# Side-chain swaps in a minibinder against MreD

The target is the rod shape-determining protein MreD from Acetobacteraceae.

Target sequence: MNTSAGAGGLGVAALRRYVLTVAAGNLAWEVLQLPLYHIWYHAGLLRLAFIALAGTSGDIPIAIVSLVCAFSLFGRERAAPPISPAVAWTTIAIGLVYTIGSEMVHLRLGTWHYAALMPRLPLLGVGLGPTLQWVAIPPLALRAAGGRFLPRHRSGTG

Starting binder: MIILYQFPSNIKIVFAVEKLLESYDNDDDDDDDDEEKREEARDVLDFLISVIIKQDKFMIKLFKSN

Folding the sequences together gives this model.
């Protein structure tokens, strides 16, 4: 059995799985959520394709930076697996906060507008599309990399 | 036609990020080597942040076109 160096890093294979899952999941999500934006109803297919690709290409480095920041905060502990629950939840939180902030800025600036179909968070007005994207896809990517979200339980008897 | 998210380019970034993450738990052999690794790590992070900003600007352009 190969032992990953839990103290020495995440491992190239695990990080590759993380990035590939982010890329594939976010591309699918960016494409599927397009009808929730007003642009879907008046832009040509090529422009819509570039919007989905540009969004995905931005999602990848955001996900990587989020993971790196989480490791800088919690990764000095020698944990197995390499992505501890603290790292996993922090990665998700950073990406989600950034995305919500980015959506609020772009809505305020008028960069884009949601279609009527877009459900929105109460109070913030941020669309549920990008919100659920950053609730759903990073956990899948972290799982693909071997991450855990719950601390290990001890057996009770004994 | 060029696809913005080509995997080979992203894989090189992944390898650079992995080296960055490895530096958090590696034993120190020499302080100069560690500082050089930290500078490389900062360069990778600066590059990723610049990509995030560039893609956000490109996204603005795509939505404001026409």
């Amino acid at each position: 059995m190969n032992t990953s160096a839990g103290a020495g890093g995440l491992g190239v294979a695990a990080l590759r799985r993380y990035v590939l899952t982010v890329a594939a999941g976010n591309l699918a999500w960016e494409v599927l959520q397009l009808p929730l934006y007003h642009i879907w109803y008046h832009a040509g297919l090529l422009r819509l394709a570039f919007i989905a690709l540009a969004g995905t290409s931005g999602d990848i480095p955001i996900a990587i930076v989020s993971l790196v920041c989480a490791f800088s905060l919690f990764g000095r502990e020698r944990a197995a697996p390499p992505i501890s629950p603290a790292v996993a939840w922090t990665t998700i939180a950073i990406g989600l906060v950034y995305t919500i902030g980015s959506e609020m800025v772009h809505l305020r600036l008028g960069t884009w507008h949601y279609a009527a179909l877009m459900p929105r968070l109460p109070l913030l007005g941020v669309g549920l599309g990008p919100t659920l994207q950053w609730v759903a896809i990073p956990p899948l990517a972290l799982r693909a990399a071997g991450g855990r979200f719950l601390p290990r339980h001890r057996s009770g008897t004994g | 036609m060029i696809i913005l998210y080509q995997f080979p380019s992203n894989i090189k970034i992944v390898f650079a990020v992995e080296k960055l993450l490895e530096s958090y738990d590696n034993d120190d052999d020499d302080d100069d080597d560690d500082e050089e690794k930290r500078e490389e790590a900062r360069d990778v992070l600066d590059f990723l942040i610049s990509v995030i900003i560039k893609q956000d600007k490109f996204m603005i352009k795509l939505f404001k076109s026409n």

None of these binders has been made or assayed, so every structure and outcome here is a prediction.

## The two ends of helix 1

If I3F is tested, it should come out about level with the starting design, our first parent. Binder I3 only grazes target L53, and the larger phenylalanine finds no lasting partner, so the swap is dropped.

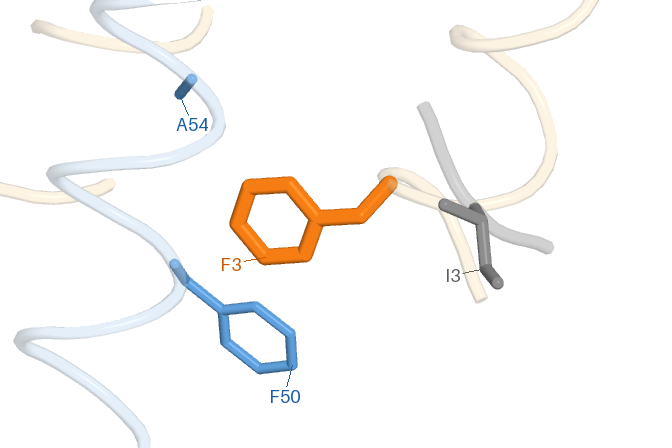
I3F near target F50 and A54, with the old binder laid onto the new pose, the old side chain gray, the new one orange and target residues blue. The close-ups each come from a single predicted structure, whose polar contacts are dashed; a bond that most other predictions lack is treated as absent in the text.

Carrying E22R, the modelled complex appears about as stable as the parent. The glutamate brushes G8 and G9 in a target loop, and the arginine makes no steady contact. With so little engagement, the charge here seems to matter little.

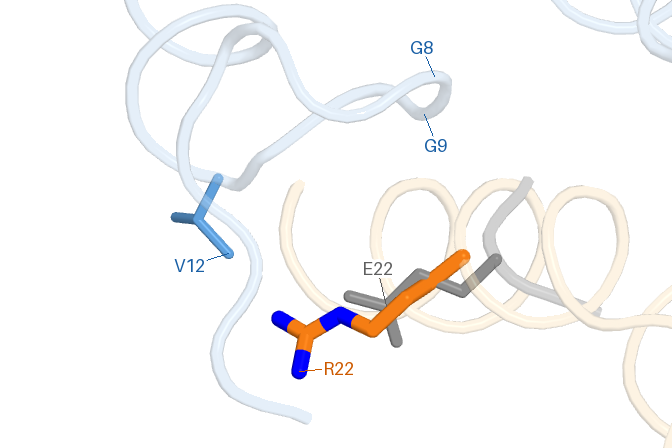
E22R beside target G8, G9 and V12.

## Helix 2 and the surface around target V68

The predicted effect of L62F on binding is strongly negative. Near the end of helix 2, binder L62 rests against target F50 and I51 while its backbone hydrogen-bonds to target R47. The variant cannot be placed reliably, so I can only infer that a rigid ring fits this spot poorly.

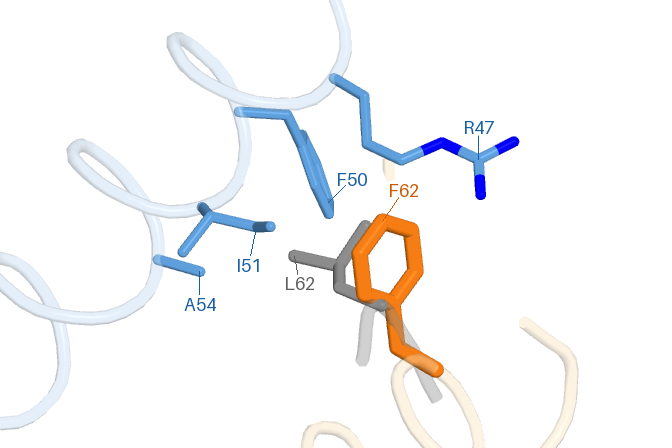
L62F with target R47, F50, I51 and A54.

Binding with L20A and L45K is expected to worsen. Both binder leucines face target V68, L20 lightly from helix 1 and L45 more closely from helix 2. A charge against that hydrophobic surface could be costly, but the variant's position is uncertain and either swap could be responsible.

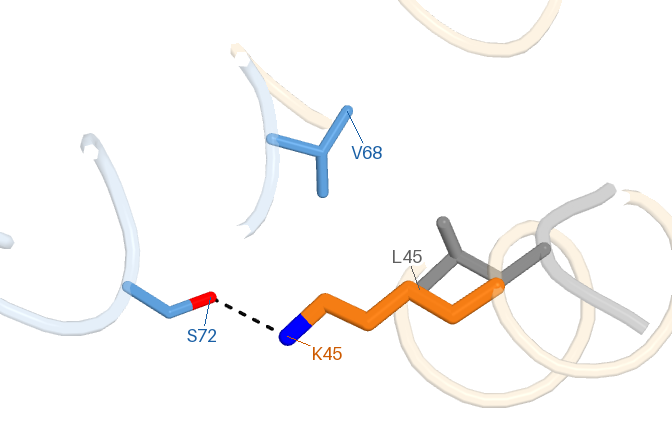
L45K near target V68 and S72.

If L45Y and F63P are tested together, they should fall far behind the parent. No dependable pose emerges, but the parent shows what is at stake. Binder L45 covers target V68, while binder F63 nestles among target I39, I51, T111 and W112 and bonds through its backbone to target R47. Proline removes that ring and may distort the helix end, though the bulky tyrosine could also contribute.

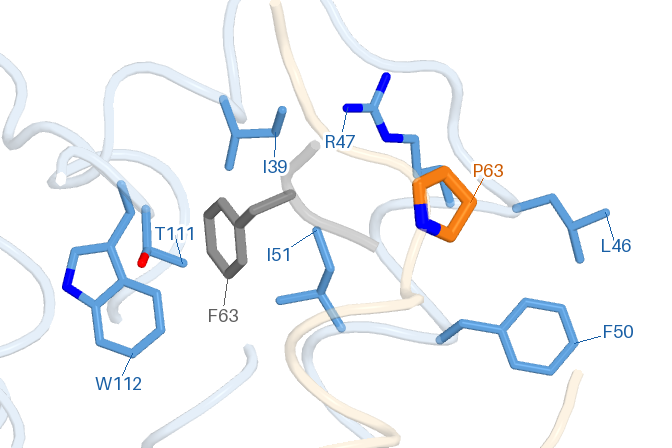
F63P, with the variant laid onto the parent's pose, among target I39, R47, I51, T111 and W112.

## The face of helix 1 and the patch around target H106

With V14T, the computed complex looks about as stable as the parent. The valine touches target L15 and V19, whereas threonine touches target L15 and R16. The two side chains have nearly the same branched shape, which probably explains the tolerance.

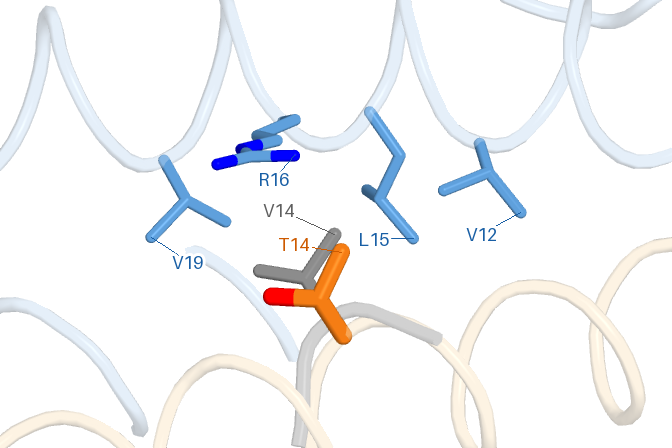
V14T with target V12, L15, R16 and V19.

The modelled effect of Y24F with D56E is neutral. On helix 1, binder F24 settles against target V68 and S72, which the tyrosine only skimmed. On helix 2, binder D56 hydrogen-bonds to target H106, and the longer glutamate also reaches target Y98 and S102. The cost of desolvating and ordering a flexible side chain may offset those extra bonds.

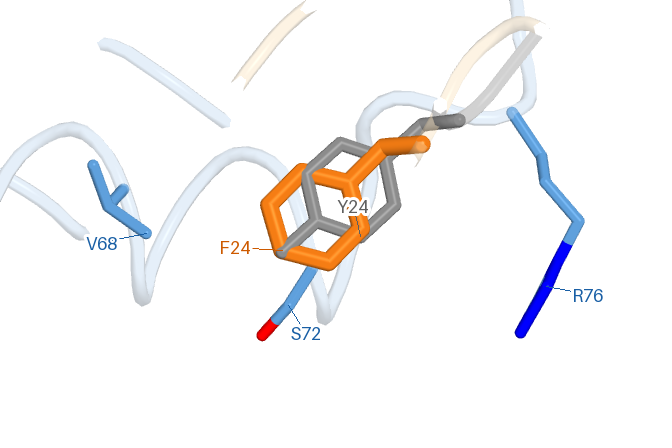
Y24F beside target V68, S72 and R76.

Predicted binding with N10W and L21E holds. Binder N10 hardly reaches target I60, while tryptophan spreads over target I60, P61 and I64. Binder L21 lies against target L10 and F71; glutamate leaves F71, sits by target G9 and L10, and hydrogen-bonds to the latter's backbone. A gain and a loss may be cancelling, or both swaps may be indifferent.

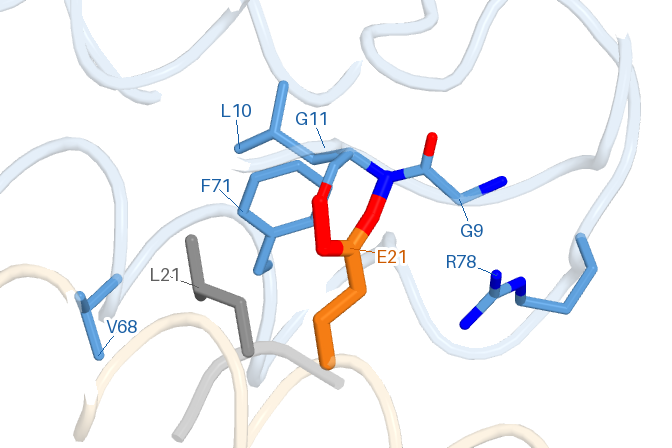
L21E with target G9, L10 and F71.

If L20I and I60L are tested, they should come out behind the parent, which is still the starting design. There, binder L20 grazes target V68, and binder I60 leans on target H106 and T111. Both swaps merely move a branch, suggesting that shape matters at one site at least, but without a trustworthy pose I cannot say which.

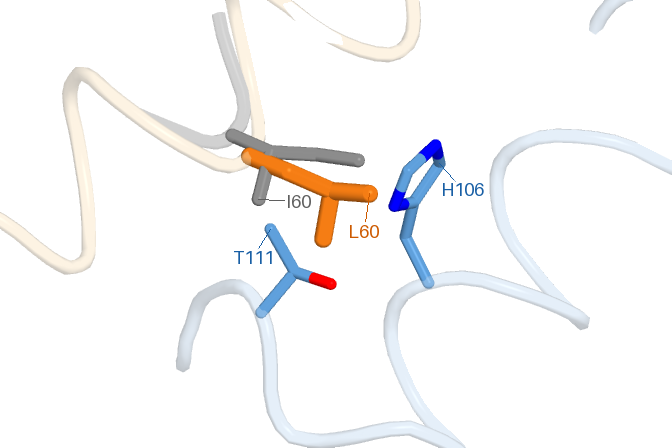
Binder swap I60L next to target H106 and T111.

## The middle of the interface

Carrying L48A, the predicted complex appears far more stable than the parent. The leucine on helix 2 presses against target I64 and V65, whereas alanine only brushes target P61 and V65. Contacts shift elsewhere too: binder I3 now rests on target L53, and binder N10 hydrogen-bonds to both the backbone and side chain of target S57. Meanwhile binder V17, L21 and M59 lose their contacts with target I64, F71 and I51, respectively.

My reading is that leucine is too bulky here, and trimming it lets the binder settle into a better overall fit. This variant becomes the parent.

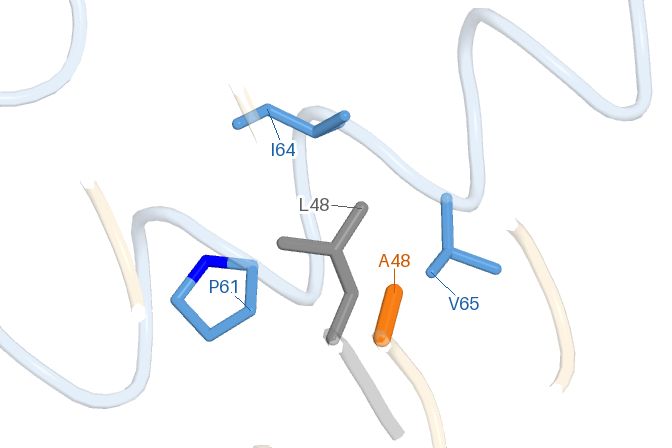
L48A facing target P61, I64 and V65.

The computed effect of V17T with D25N is neutral. Threonine keeps the valine's contact with target L15 and trades target V68 for I64. Binder D25 skims the target loop from A5 to G8, while asparagine rests on target G9. These look like sideways moves, and neither is kept.

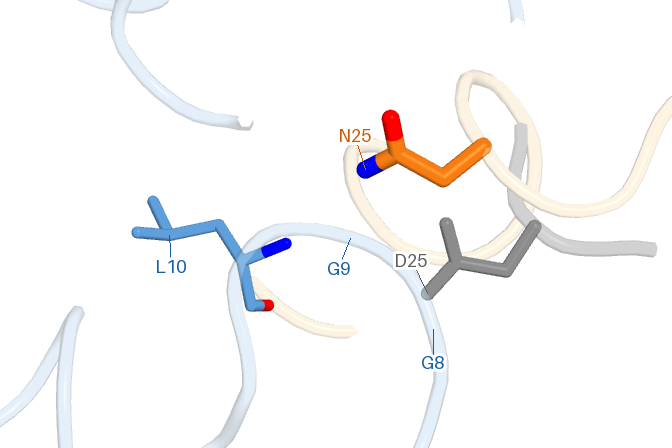
D25N near target G8, G9 and L10, with the old binder laid onto the new pose.

## The C-terminal end of helix 2

Binding with F15A and F63M is predicted to hold. On helix 1, neither F15 in this parent nor its replacement engages the target steadily. Methionine at binder position 63 keeps target I39, I51 and W112, but loses target T111 and the backbone bond to target R47. A flexible hydrophobic chain can apparently stand in for the ring, though the parent stays unchanged.

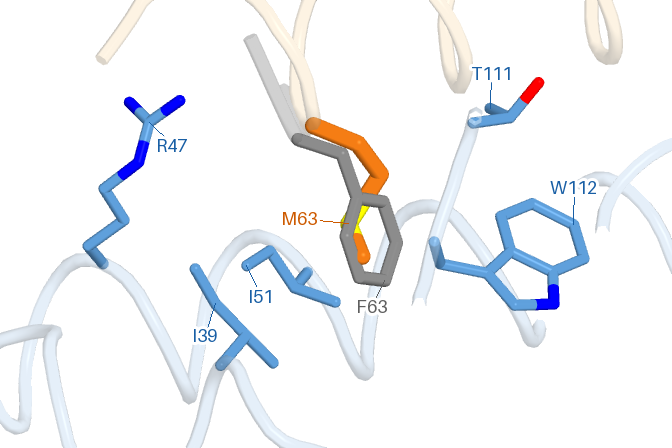
F63M among target I39, R47, I51, T111 and W112.

If L62F is tested on the L48A parent, it should come out behind. This time there is a pose to inspect: the ring lies on target R47 and I51, giving up the leucine's contact with target F50. Binder positions 62 and 63 both lose their backbone bonds to target R47, and binder F58 leaves target A54. New contacts from binder I3 to target F50 and binder K64 to the backbone of target L109 seem not to compensate.

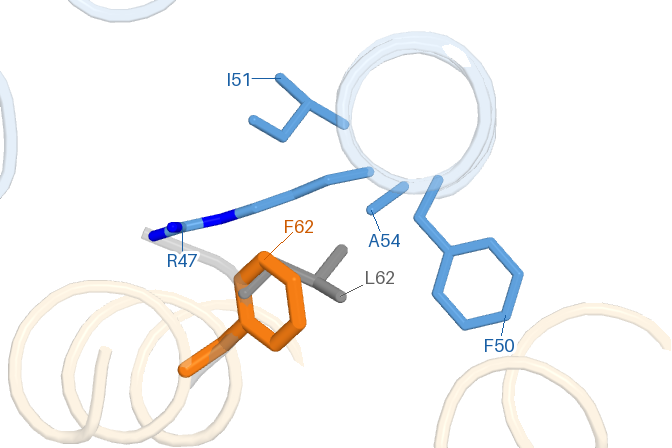
L62F beside target R47, F50, I51 and A54.

With M59W, the modelled complex appears far less stable than the parent. The methionine sits on target A54, while tryptophan lies against target H106 and W112 instead. Binder Q55 also loses its hydrogen bond to target S57, although binder I3 and I52 gain packing. The contacts alone hardly explain so large a drop; I suspect the indole is too big for helix 2 to seat properly.

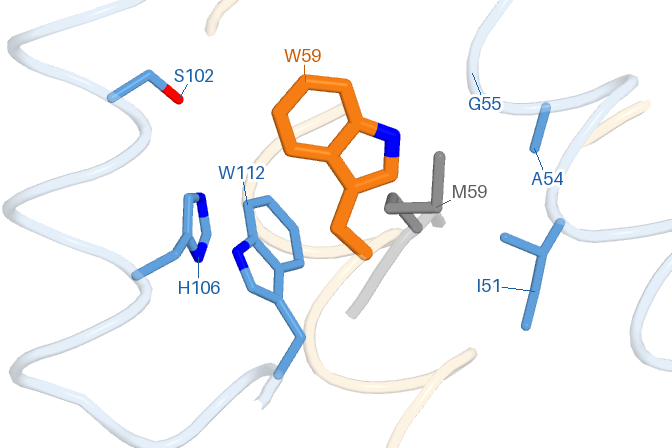
M59W with target I51, A54, H106 and W112.

## Around target L15 and along the middle of helix 2

The expected effect of V17T alone is neutral. Again the side chain keeps target L15 and moves from target V68 to I64. As at binder position 14, threonine seems an adequate mimic of valine, and the parent is retained.

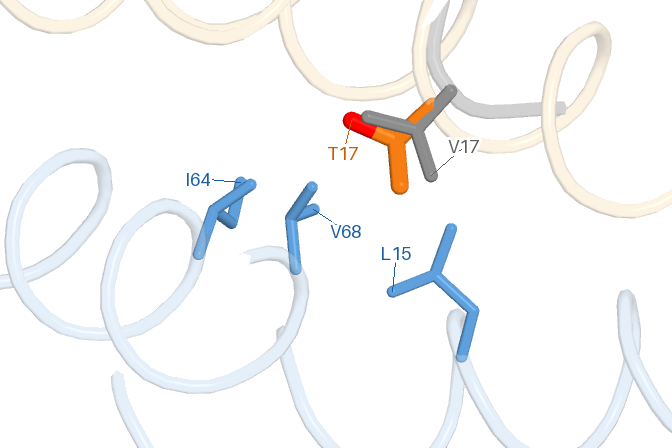
V17T with target L15, I64 and V68.

Predicted binding with L21F and Q55A improves, and both swaps are carried forward. Binder L21 touches target L10, G11 and L15, whereas phenylalanine spans target L15 and F71, gaining an aromatic neighbour. Binder Q55 lies on target S57 and G58 and hydrogen-bonds to the serine, while alanine makes only glancing contact there. Binder Q6 now bonds to target S57, binder N10 loses its bond to that side chain, and binder M59 regains target I51. Better hydrophobic packing and less crowding are both plausible, but the variant does not separate them.

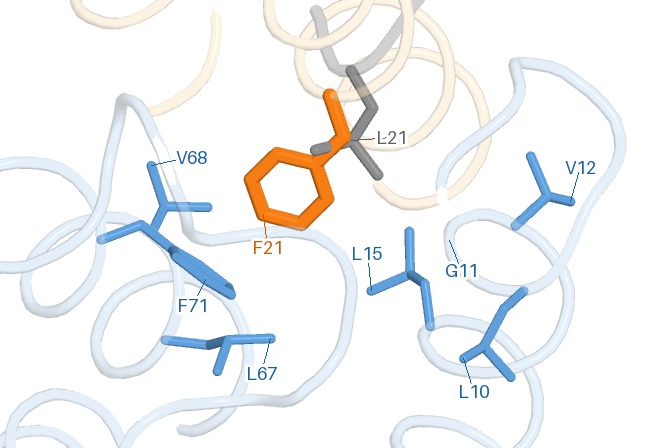
L21F among target L10, G11, L15 and F71.

If D25N and A48G are tested together, they should come out ahead of the parent, so both are kept. Binder D25 only grazes target G6 and A7, whereas asparagine hydrogen-bonds to the backbone of target L10. Glycine, like alanine, just skims target P61 and V65. Binder N10, V17 and E18 gain packing against target S57, I64 and R16, respectively, while the losses include the bond from binder Q6 to target S57.

Glycine usually costs helix stability, but may allow a closer approach here. D25N brought no gain alongside V17T, though that was on another parent and without this bond, so neither swap can take sole credit.

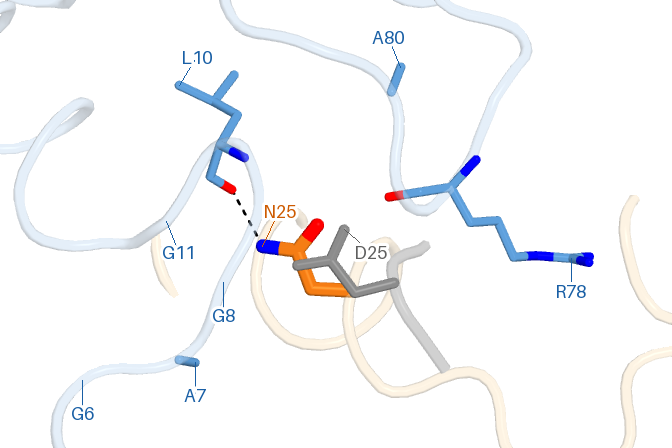
D25N near target G6, A7 and L10.

## What MreD wants from a binder

The best design is this last variant, which differs from the start by L21F, D25N, L48G and Q55A. It is predicted to bind far better than the start, with a confidently modelled interface.

Final binder: MIILYQFPSNIKIVFAVEKLFESYNNDDDDDDDDEEKREEARDVLDFGISVIIKADKFMIKLFKSN

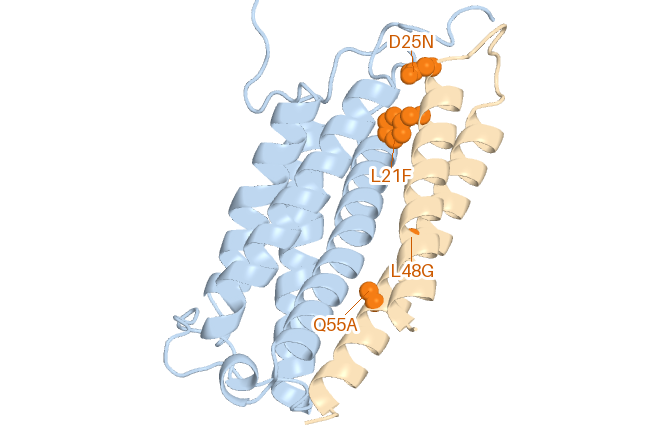
The whole final complex, with the target pale blue, the binder pale orange and side chains that differ from the start as orange spheres.

The predictions favor a very small residue at binder position 48, facing target P61 and V65. Alanine there gives the only gain traced to a single swap. They also favor binder G48 paired with N25, whose amide reaches the target loop's backbone, and a small A55 paired with an aromatic F21 against target L15 and F71.

Around that centre, the favored models keep hydrophobic side chains at binder L45, V51 and I52, and a cluster of F58, M59, I60, L62 and F63 at the end of helix 2. Polar links run from binder N10 to target S57, binder E18 to target R16, binder D56 to target H106, and the binder backbone at 62 and 63 to target R47. Threonine is tolerated at binder position 14 or 17, as is methionine at 63 alongside F15A.

The predictions argue against enlarging binder M59 to tryptophan or L62 to phenylalanine. They also disfavor the pairs L20A with L45K, L45Y with F63P, and L20I with I60L. Added contacts often leave predicted binding unchanged, so this surface appears to reward side chains sized to let both helices sit well.